# Reshaping a minibinder against a Weissella oryzae phage protein

The starting design was a 69-residue minibinder whose strands and an early loop lay against a putative conserved bacteriophage protein from Weissella oryzae, possibly a single domain of it.

Target sequence: METIHTLTIPFSSYNGILEARQRALVLDNQHFSVGDVLILNPFDSVLDCYMNYDATDHTFHPGSKDKVLLASGIIVEVTNITATNLEETKLISIVPIKHFLRRHAILAQAENERTKELVH

Starting binder: MSVEAALIPKEEYERRGLAELFEPYPAADDELAFADEVEHDGKPYVAFYVVDEEGNFVPLTEEEVERLL

Predicted structure:
Amino acid sequence: METIHTLTIPFSSYNGILEARQRALVLDNQHFSVGDVLILNPFDSVLDCYMNYDATDHTFHPGSKDKVLLASGIIVEVTNITATNLEETKLISIVPIKHFLRRHAILAQAENERTKELVH
Amino acid sequence: MSVEAALIPKEEYERRGLAELFEPYPAADDELAFADEVEHDGKPYVAFYVVDEEGNFVPLTEEEVERLL
């Protein structure tokens, strides 16, 4: 049972993390703990939509404006949390979770939790 | 100030020529700080790290960054 947060990030940051050019996020006023899991989903501000990963051609396609496809997210673990010189912000250091069974379980848990919130 | 990680606007980082002093990629210098581009409110910033003796990436404060200049 993981503590999972689902976040929307800019597609540029998503690509930076995917390509290992970026190892942290700057986030406002959110309560995270070291060891928490983040699912980071890409949003393209020019197209004004989430970007969906298609495993058959290994590319991203425009998706919904307001519904996230969690399976398209990068799954990371929080390794450090530090206040920054920008007011009310945190630098959240992250490491991708590479173990495929753990990733699958995380996605299953996140989907289940999302479904429970939608059903009254 | 000494406990807060430094975020420098990318425009300032470039204007000050800091890219010549910091690796923008994990390109391997055990003794140099690394720089990562991060984004906040649509604006790009640069964060700074060193690798400690245990292999952890440790964010640097503004004071610590200035000492490396």

The binder's loop ran alongside target residues 82 to 86, making backbone hydrogen bonds with Ala83 and Asn85. Its second strand crossed the target's Arg23, Ala24 and Val26, while its third and fourth strands met the target's Leu91. All structures and outcomes here came from computation, and none was measured experimentally.

Each round changed the reference, the best design so far. Below, the changed residues are always the binder's, and the partners they touch are the target's.

## The second strand and its neighbours

Round 1 tried E39Q+A47V+N56R. Glu39 had touched Pro10 and hydrogen-bonded to Ser12, Ala47 had rested on Leu91, and Asn56 had no lasting partner. In this variant, the binder's predicted hold on the target was about the same, so the reference stayed. Gln39 and Val47 only grazed the target, and Arg56 remained free, suggesting that the Ser12 bond was dispensable.

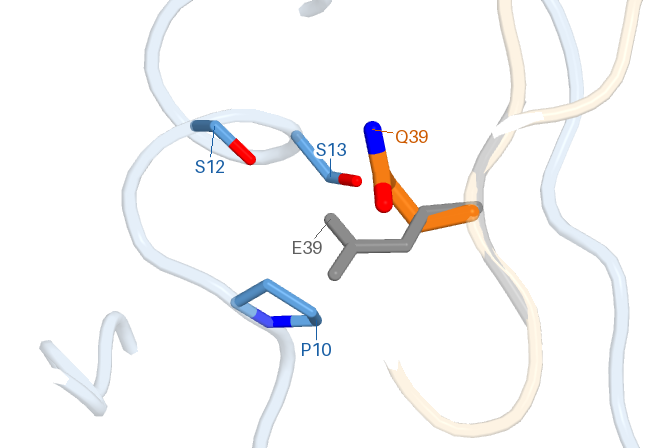
E39Q near the target's Pro10, Ser12 and Ser13, with the old side chain gray, the new one orange and target residues blue. These views use one predicted model apiece and draw its polar contacts as dashes; the text counts only contacts that most of the models share.

Round 2 introduced L7F+E39Y+D41N. Leu7 had nestled against Val26, Thr84 and Leu86, Glu39 had reached Pro10 and Ser12, and Asp41 had sat near the like-charged Asp28. With these changes, predicted engagement was severely impaired. No reliable binding arrangement emerged. A rigid ring may have fitted poorly into leucine's space, but the other changes could also have been responsible.

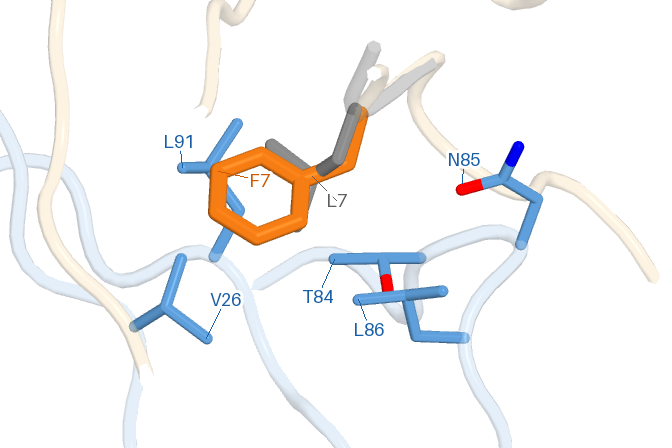
L7F with the target's Val26, Thr84, Leu86 and Leu91.

Round 3 made E37V+V38N+H40S. Glu37 had brushed Gln22, Val38 had covered Ala24 and Val26, and His40 had touched Val26, Asp28 and Thr89. The model said this greatly weakened the interface. Asn38 hydrogen-bonded to Gln22 and Ser40 to Asp28, but the binder's Asp36 lost its salt bridge to Arg23, and its Glu39 lost the Ser12 bond. Small polar groups were probably poor cover for the nonpolar surface around Val26.

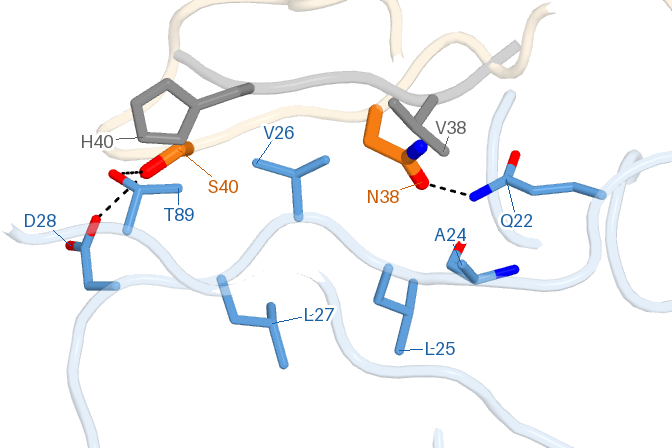
V38N+H40S with the target's Gln22, Ala24, Val26, Asp28 and Thr89.

Round 4 tested D36T+V38R+F57L. Asp36 had held Arg23 through both a salt bridge and a hydrogen bond to its backbone, Val38 had covered Ala24 and Val26, and Phe57 had leaned on Arg23. The variant's computed hold was far weaker, and the model could not place it with confidence. Removing an acid and adding a long cation near Arg23 plausibly spoiled the charge match.

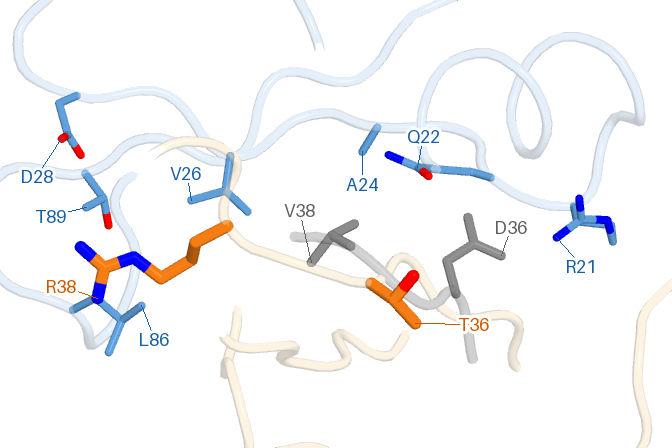
V38R+D36T, laid onto the earlier design's pose, with the target's Gln22, Ala24 and Val26.

## Around the target's Arg21, Arg23 and Leu91

Round 5 brought in A6E+Y25F+R67A. Ala6 had skimmed Asn85, Tyr25 had touched Arg21, and Arg67 had no regular partner. Engagement was predicted to be roughly preserved, and the reference stood. Glu6 hydrogen-bonded to Asn85, while Phe25 let go of Arg21 and the binder's Phe22 took up that contact. The exchange suggested that Tyr25 was replaceable.

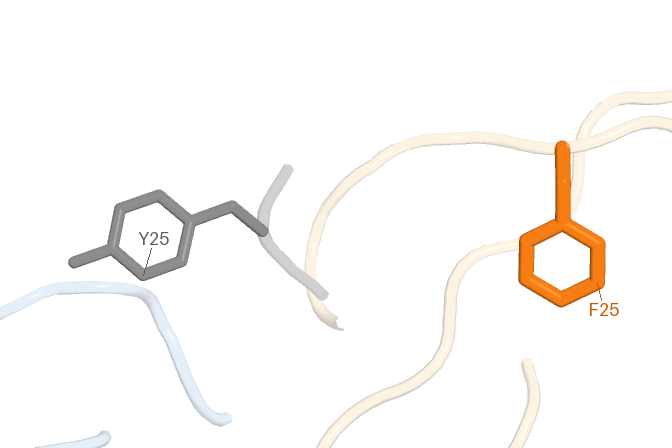
Y25F, with the old binder laid onto the new pose and no target residue near enough to draw.

Round 6 combined V3I+F57Y+P59M. Val3 had lightly touched Thr82 and Ala83, Phe57 had lain against Arg23, and Pro59 against Leu91. According to the model, the interface weakened. All three replacements kept the same partners, so the contacts offered little explanation. Proline's ring restricts the backbone, and losing that restraint may have mattered.

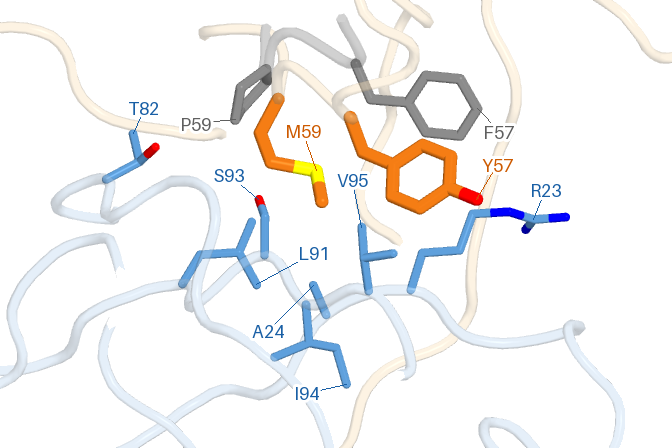
P59M+F57Y with the target's Arg23, Thr82, Leu91 and Ser93.

Round 7 tried Y25F+D36E+Y49R. Tyr25 had met Arg21, Asp36 had gripped Arg23, and Tyr49 had covered Leu91. The binder's predicted hold was much weaker, with no dependable pose. Since Y25F had been tolerated in round 5, suspicion fell on the other two. Glutamate kept the charge but lengthened the reach, and arginine put a positive charge near Arg23.

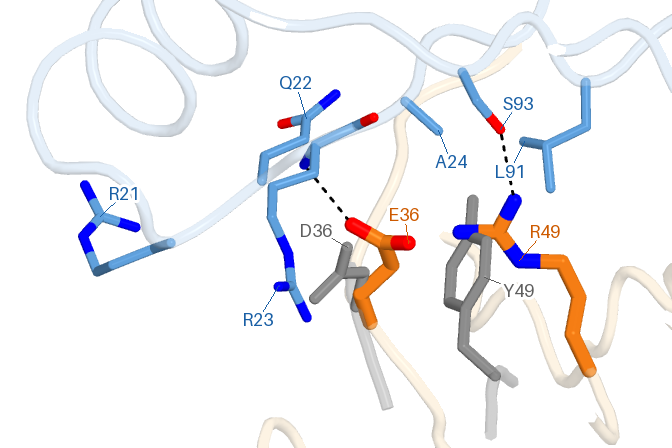
D36E+Y49R with the target's Gln22, Arg23, Ala24 and Leu91.

## The binder's loop and the neighbouring strands

Round 8 made E4V+A6R+T61S. Glu4 had lain along Ala83, Thr84 and Asn85, Ala6 had skimmed Asn85, and Thr61 had no steady partner. Computed engagement was impaired. Val4 touched Thr82 instead, Arg6 leaned on Asn85, and the binder's Ala5 lost Thr82. The loop appeared to have shifted, though no single change could be blamed.

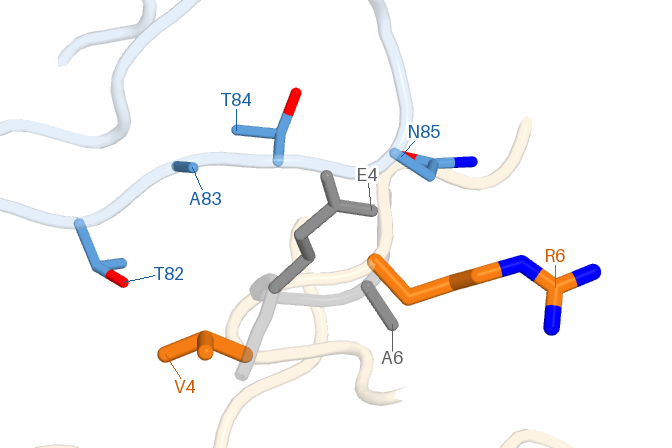
E4V+A6R with the target's Thr82, Ala83, Thr84 and Asn85.

Round 9 tested E4Y+L7M+Y49R. Glu4 had run along target residues 83 to 85, Leu7 had sat among Val26, Thr84 and Leu86, and Tyr49 on Leu91. The model indicated a weaker interface. Met7 kept leucine's contacts, while Tyr4 moved to Thr82 and made a backbone bond with Ala83. Arg49 still touched Leu91 and hydrogen-bonded to Ser93, but lay close to Arg23, where repulsion may have outweighed that gain.

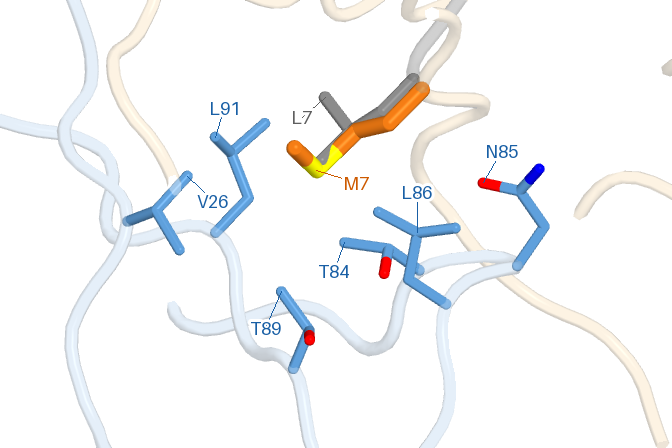
L7M with the target's Val26, Thr84, Asn85 and Leu86.

Round 10 introduced F34G+F57E+P59F. Phe34 had brushed Arg23, Phe57 had pressed against it, and Pro59 had rested on Leu91. The variant's modelled hold was weaker. Gly34 lost touch with the target, and Phe59 reached Ala24 as well as Leu91. Glu57 formed a salt bridge to Arg23 while the binder's Asp36 lost its own, so the two acids may simply have competed.

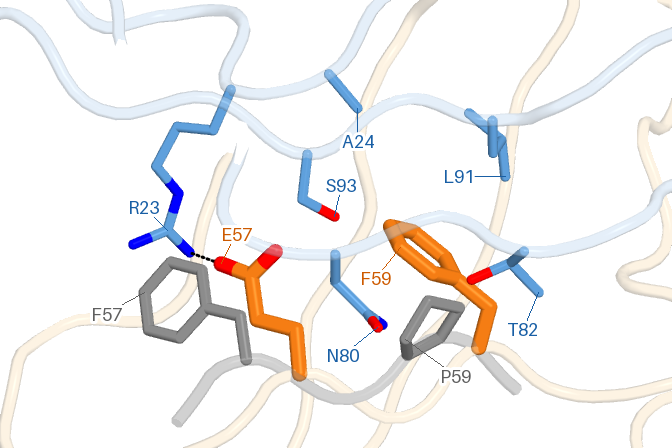
P59F+F57E with the target's Arg23, Ala24, Thr82 and Leu91.

Round 11 combined V3R+A6H+A47V. Val3 had grazed Thr82 and Ala83, Ala6 had grazed Asn85, and Ala47 had touched Leu91. Engagement was predicted to be enhanced, and this became the reference. His6 hydrogen-bonded to Asn85, while Arg3 and Val47 made only glancing contact. The binder's His40 traded Asp28 for Leu86, as it had in unsuccessful rounds too. The new bond may have helped, but Glu6 had bonded to the same residue without an overall gain, so the cause remained uncertain.

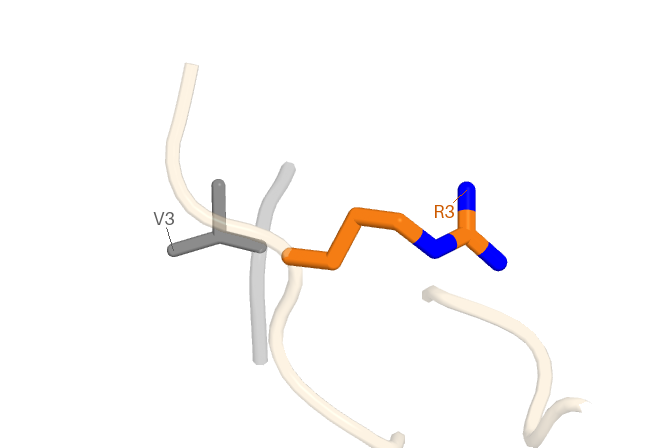
V3R, with no target residue close enough to be drawn.

Round 12 tried L7N+F34D+F57Y. Leu7 had packed against Val26, Thr84 and Leu86, Phe34 had skimmed Arg23, and Phe57 had lain on it. The model said the interface weakened sharply. Asn7 added a hydrogen bond to Asn85 but gave up Val26 and Thr84. Asp34 formed a salt bridge with Arg23, which Tyr57 still touched. The new polar bonds apparently could not replace the lost nonpolar packing.

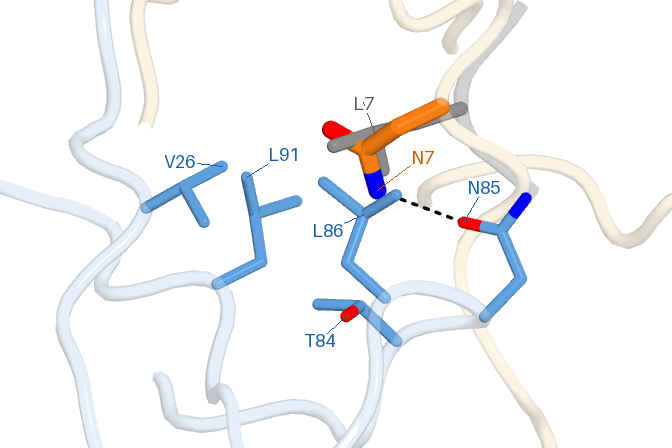
L7N with the target's Val26, Thr84, Asn85 and Leu86.

## The target's Leu91 strand and the surfaces beside it

Round 13 made E31R+Y49G+N56R. Tyr49 had covered Leu91, whereas neither Glu31 nor Asn56 had a lasting partner. The binder's predicted hold was stronger, and the variant took over as the reference. Gly49 and Arg31 made no steady contact, but Arg56 reached Thr79. Elsewhere on the binder, Val47 settled onto Leu91, Phe34 onto Arg23 and Ala5 onto Thr84. Removing the bulky tyrosine may have let the surfaces close up, which would also fit N56R having found no partner in round 1.

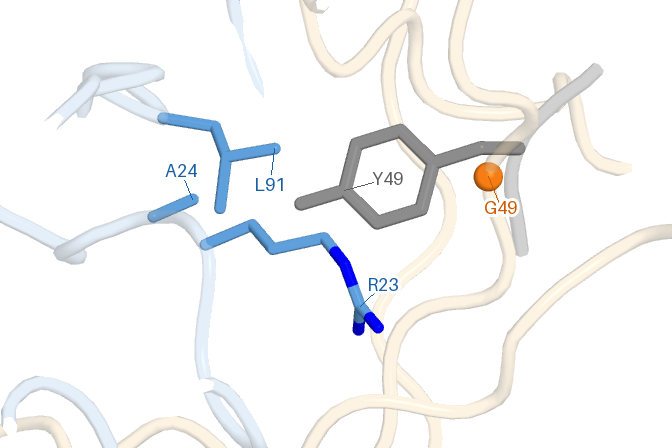
Y49G with the target's Arg23, Ala24 and Leu91.

Round 14 tested E4A+V38F+P59A. In the new reference, Glu4 had touched Thr84 and Asn85, Val38 had touched Val26, and Pro59 had spanned Thr82 and Leu91. Modelled engagement was impaired. Ala4 kept only Thr84 and Ala59 only Leu91. Phe38 added Gln22, but the binder's His40 lost Leu86 and its Phe57 lost Leu91. Trimming two side chains while enlarging another probably made the fit uneven.

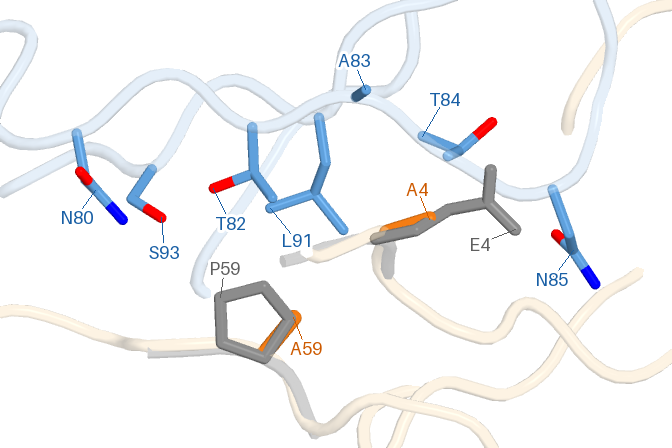
E4A+P59A with the target's Thr82, Thr84, Asn85 and Leu91.

Round 15 introduced D36Q+V38F+V51E. Asp36 had touched Gln22 and held Arg23 by both charge and backbone, Val38 had sat on Val26, and Val51 had brushed Arg23. The model reported a far weaker interface. Gln36 kept the backbone bond, and the salt bridge passed to Glu51. Phe38 stayed on Val26, but the binder's His40 again lost Leu86, and its Glu39 lost Pro10 and Ser12. The ring may have displaced that strand, and the relocated acid did not appear to compensate.

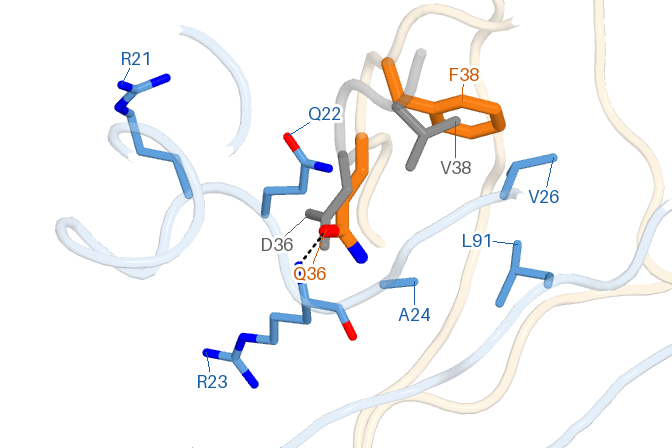
D36Q+V38F with the target's Gln22, Arg23, Ala24 and Val26.

Round 16 combined E4V+Y25L+E39Q. Glu4 had lain on Thr84 and Asn85, Tyr25 no longer had a steady partner, and Glu39 had met Pro10 and Ser12. The variant's computed hold was stronger, making it the reference. Val4 kept both partners, unlike in round 8, while Leu25 stayed clear and Gln39 only skimmed the surface. The contacts did not explain the gain. Shedding two negative charges may have helped, but both changes had appeared before without an overall benefit, so context seemed to matter.

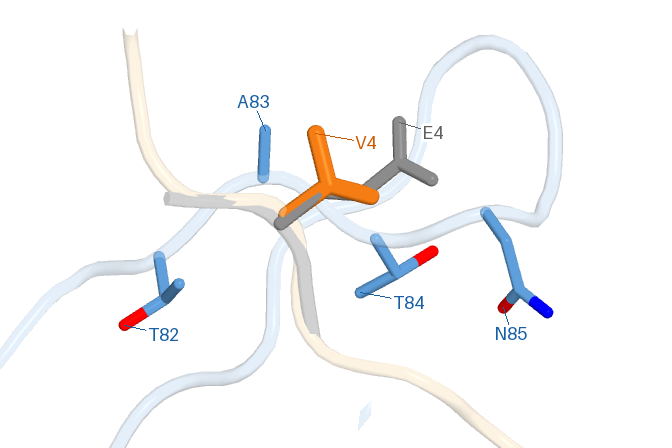
E4V with the target's Thr82, Ala83, Thr84 and Asn85.

Round 17 tried D36Q+Q39K+V47I. Asp36 had touched Gln22 and anchored Arg23, Gln39 had grazed Ser12, Ser13 and Val26, and Val47 had rested on Leu91. Engagement was predicted to suffer. Gln36 bonded to the backbones of Arg23 and Ala24 but could make no salt bridge, and Lys39 bonded to Ser12. Ile47 stayed on Leu91, while the binder's Ala5 lost it. The missing charge pair was a plausible cost, perhaps compounded by crowding at Leu91.

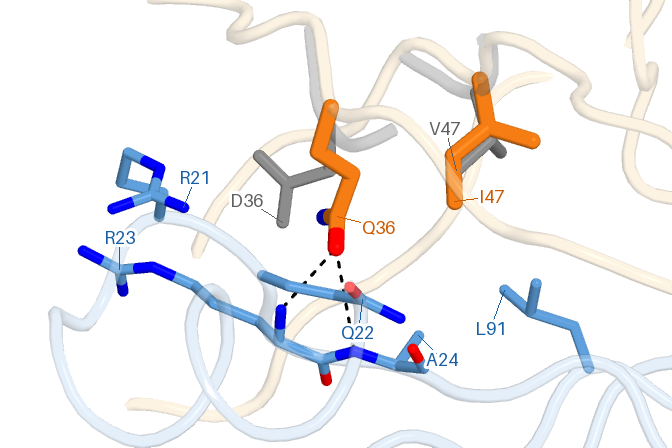
D36Q+V47I with the target's Gln22, Arg23, Ala24 and Leu91.

Round 18 made V4L+R56H+P59L. Val4 had touched Thr84 and Asn85, Arg56 had reached Thr79, and Pro59 had spanned Thr82 and Leu91. The model said the interface weakened greatly. Leu4 exchanged Asn85 for Ala83, while His56 and Leu59 kept their partners. The binder's Phe57 lost Leu91 and its Asp36 lost Gln22. These modest shifts hardly accounted for so large a drop, though proline's shape may again have been missed.

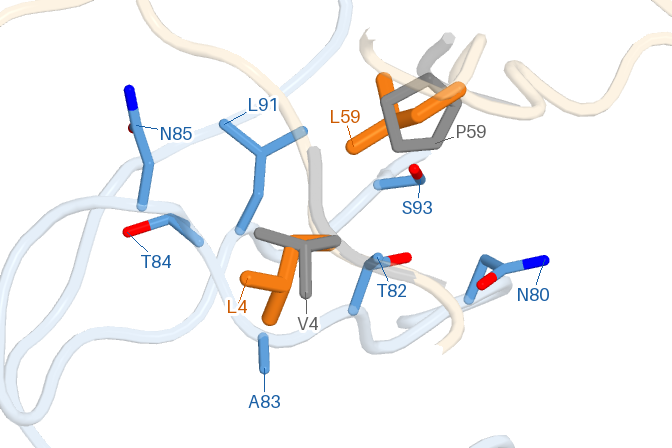
V4L+P59L with the target's Thr82, Ala83, Thr84 and Leu91.

## The whole interface

The best design was the round 16 variant, carrying V3R+E4V+A6H+Y25L+E31R+E39Q+A47V+Y49G+N56R. Its predicted binding was far better than the starting design's, and its interface was modelled with confidence.

Final binder: MSRVAHLIPKEEYERRGLAELFEPLPAADDRLAFADEVQHDGKPYVVFGVVDEEGRFVPLTEEEVERLL

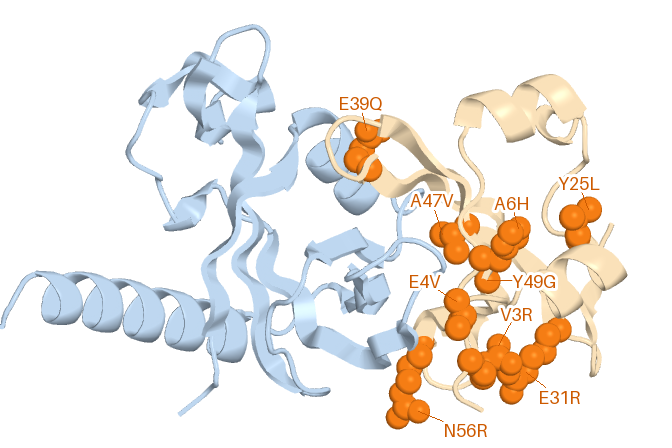
The final complex, with the target pale blue, the binder pale orange and side chains that differ from the start as orange spheres.

Because changes always came in groups, the lessons for individual positions remained inferences. The predictions favored a binder loop paired with the target's backbone at Ala83 and Asn85, with the binder's His6 bonding to Asn85. They favored nonpolar cover for the target's Val26 and Leu86, supplied by the binder's Leu7 and Val38 with His40 and Tyr45 alongside. At the target's Arg23, they favored the binder's short, acidic Asp36, flanked by the rings of Phe34 and Phe57. Around the target's Leu91, they favored a close fit from the binder's Ala5, Val47, Phe57 and Pro59, with glycine leaving room at position 49 and Arg56 reaching the target's Thr79.

Every variant that replaced the binder's Leu7, Asp36, Val38, Phe57 or Pro59 was predicted to bind less well, whereas positions 4, 6, 25 and 39 allowed some variety. The predictions argued against bulky or polar residues at binder positions 7 and 38, arginine at 49, moving the acid away from 36, and trading nonpolar packing for extra hydrogen bonds.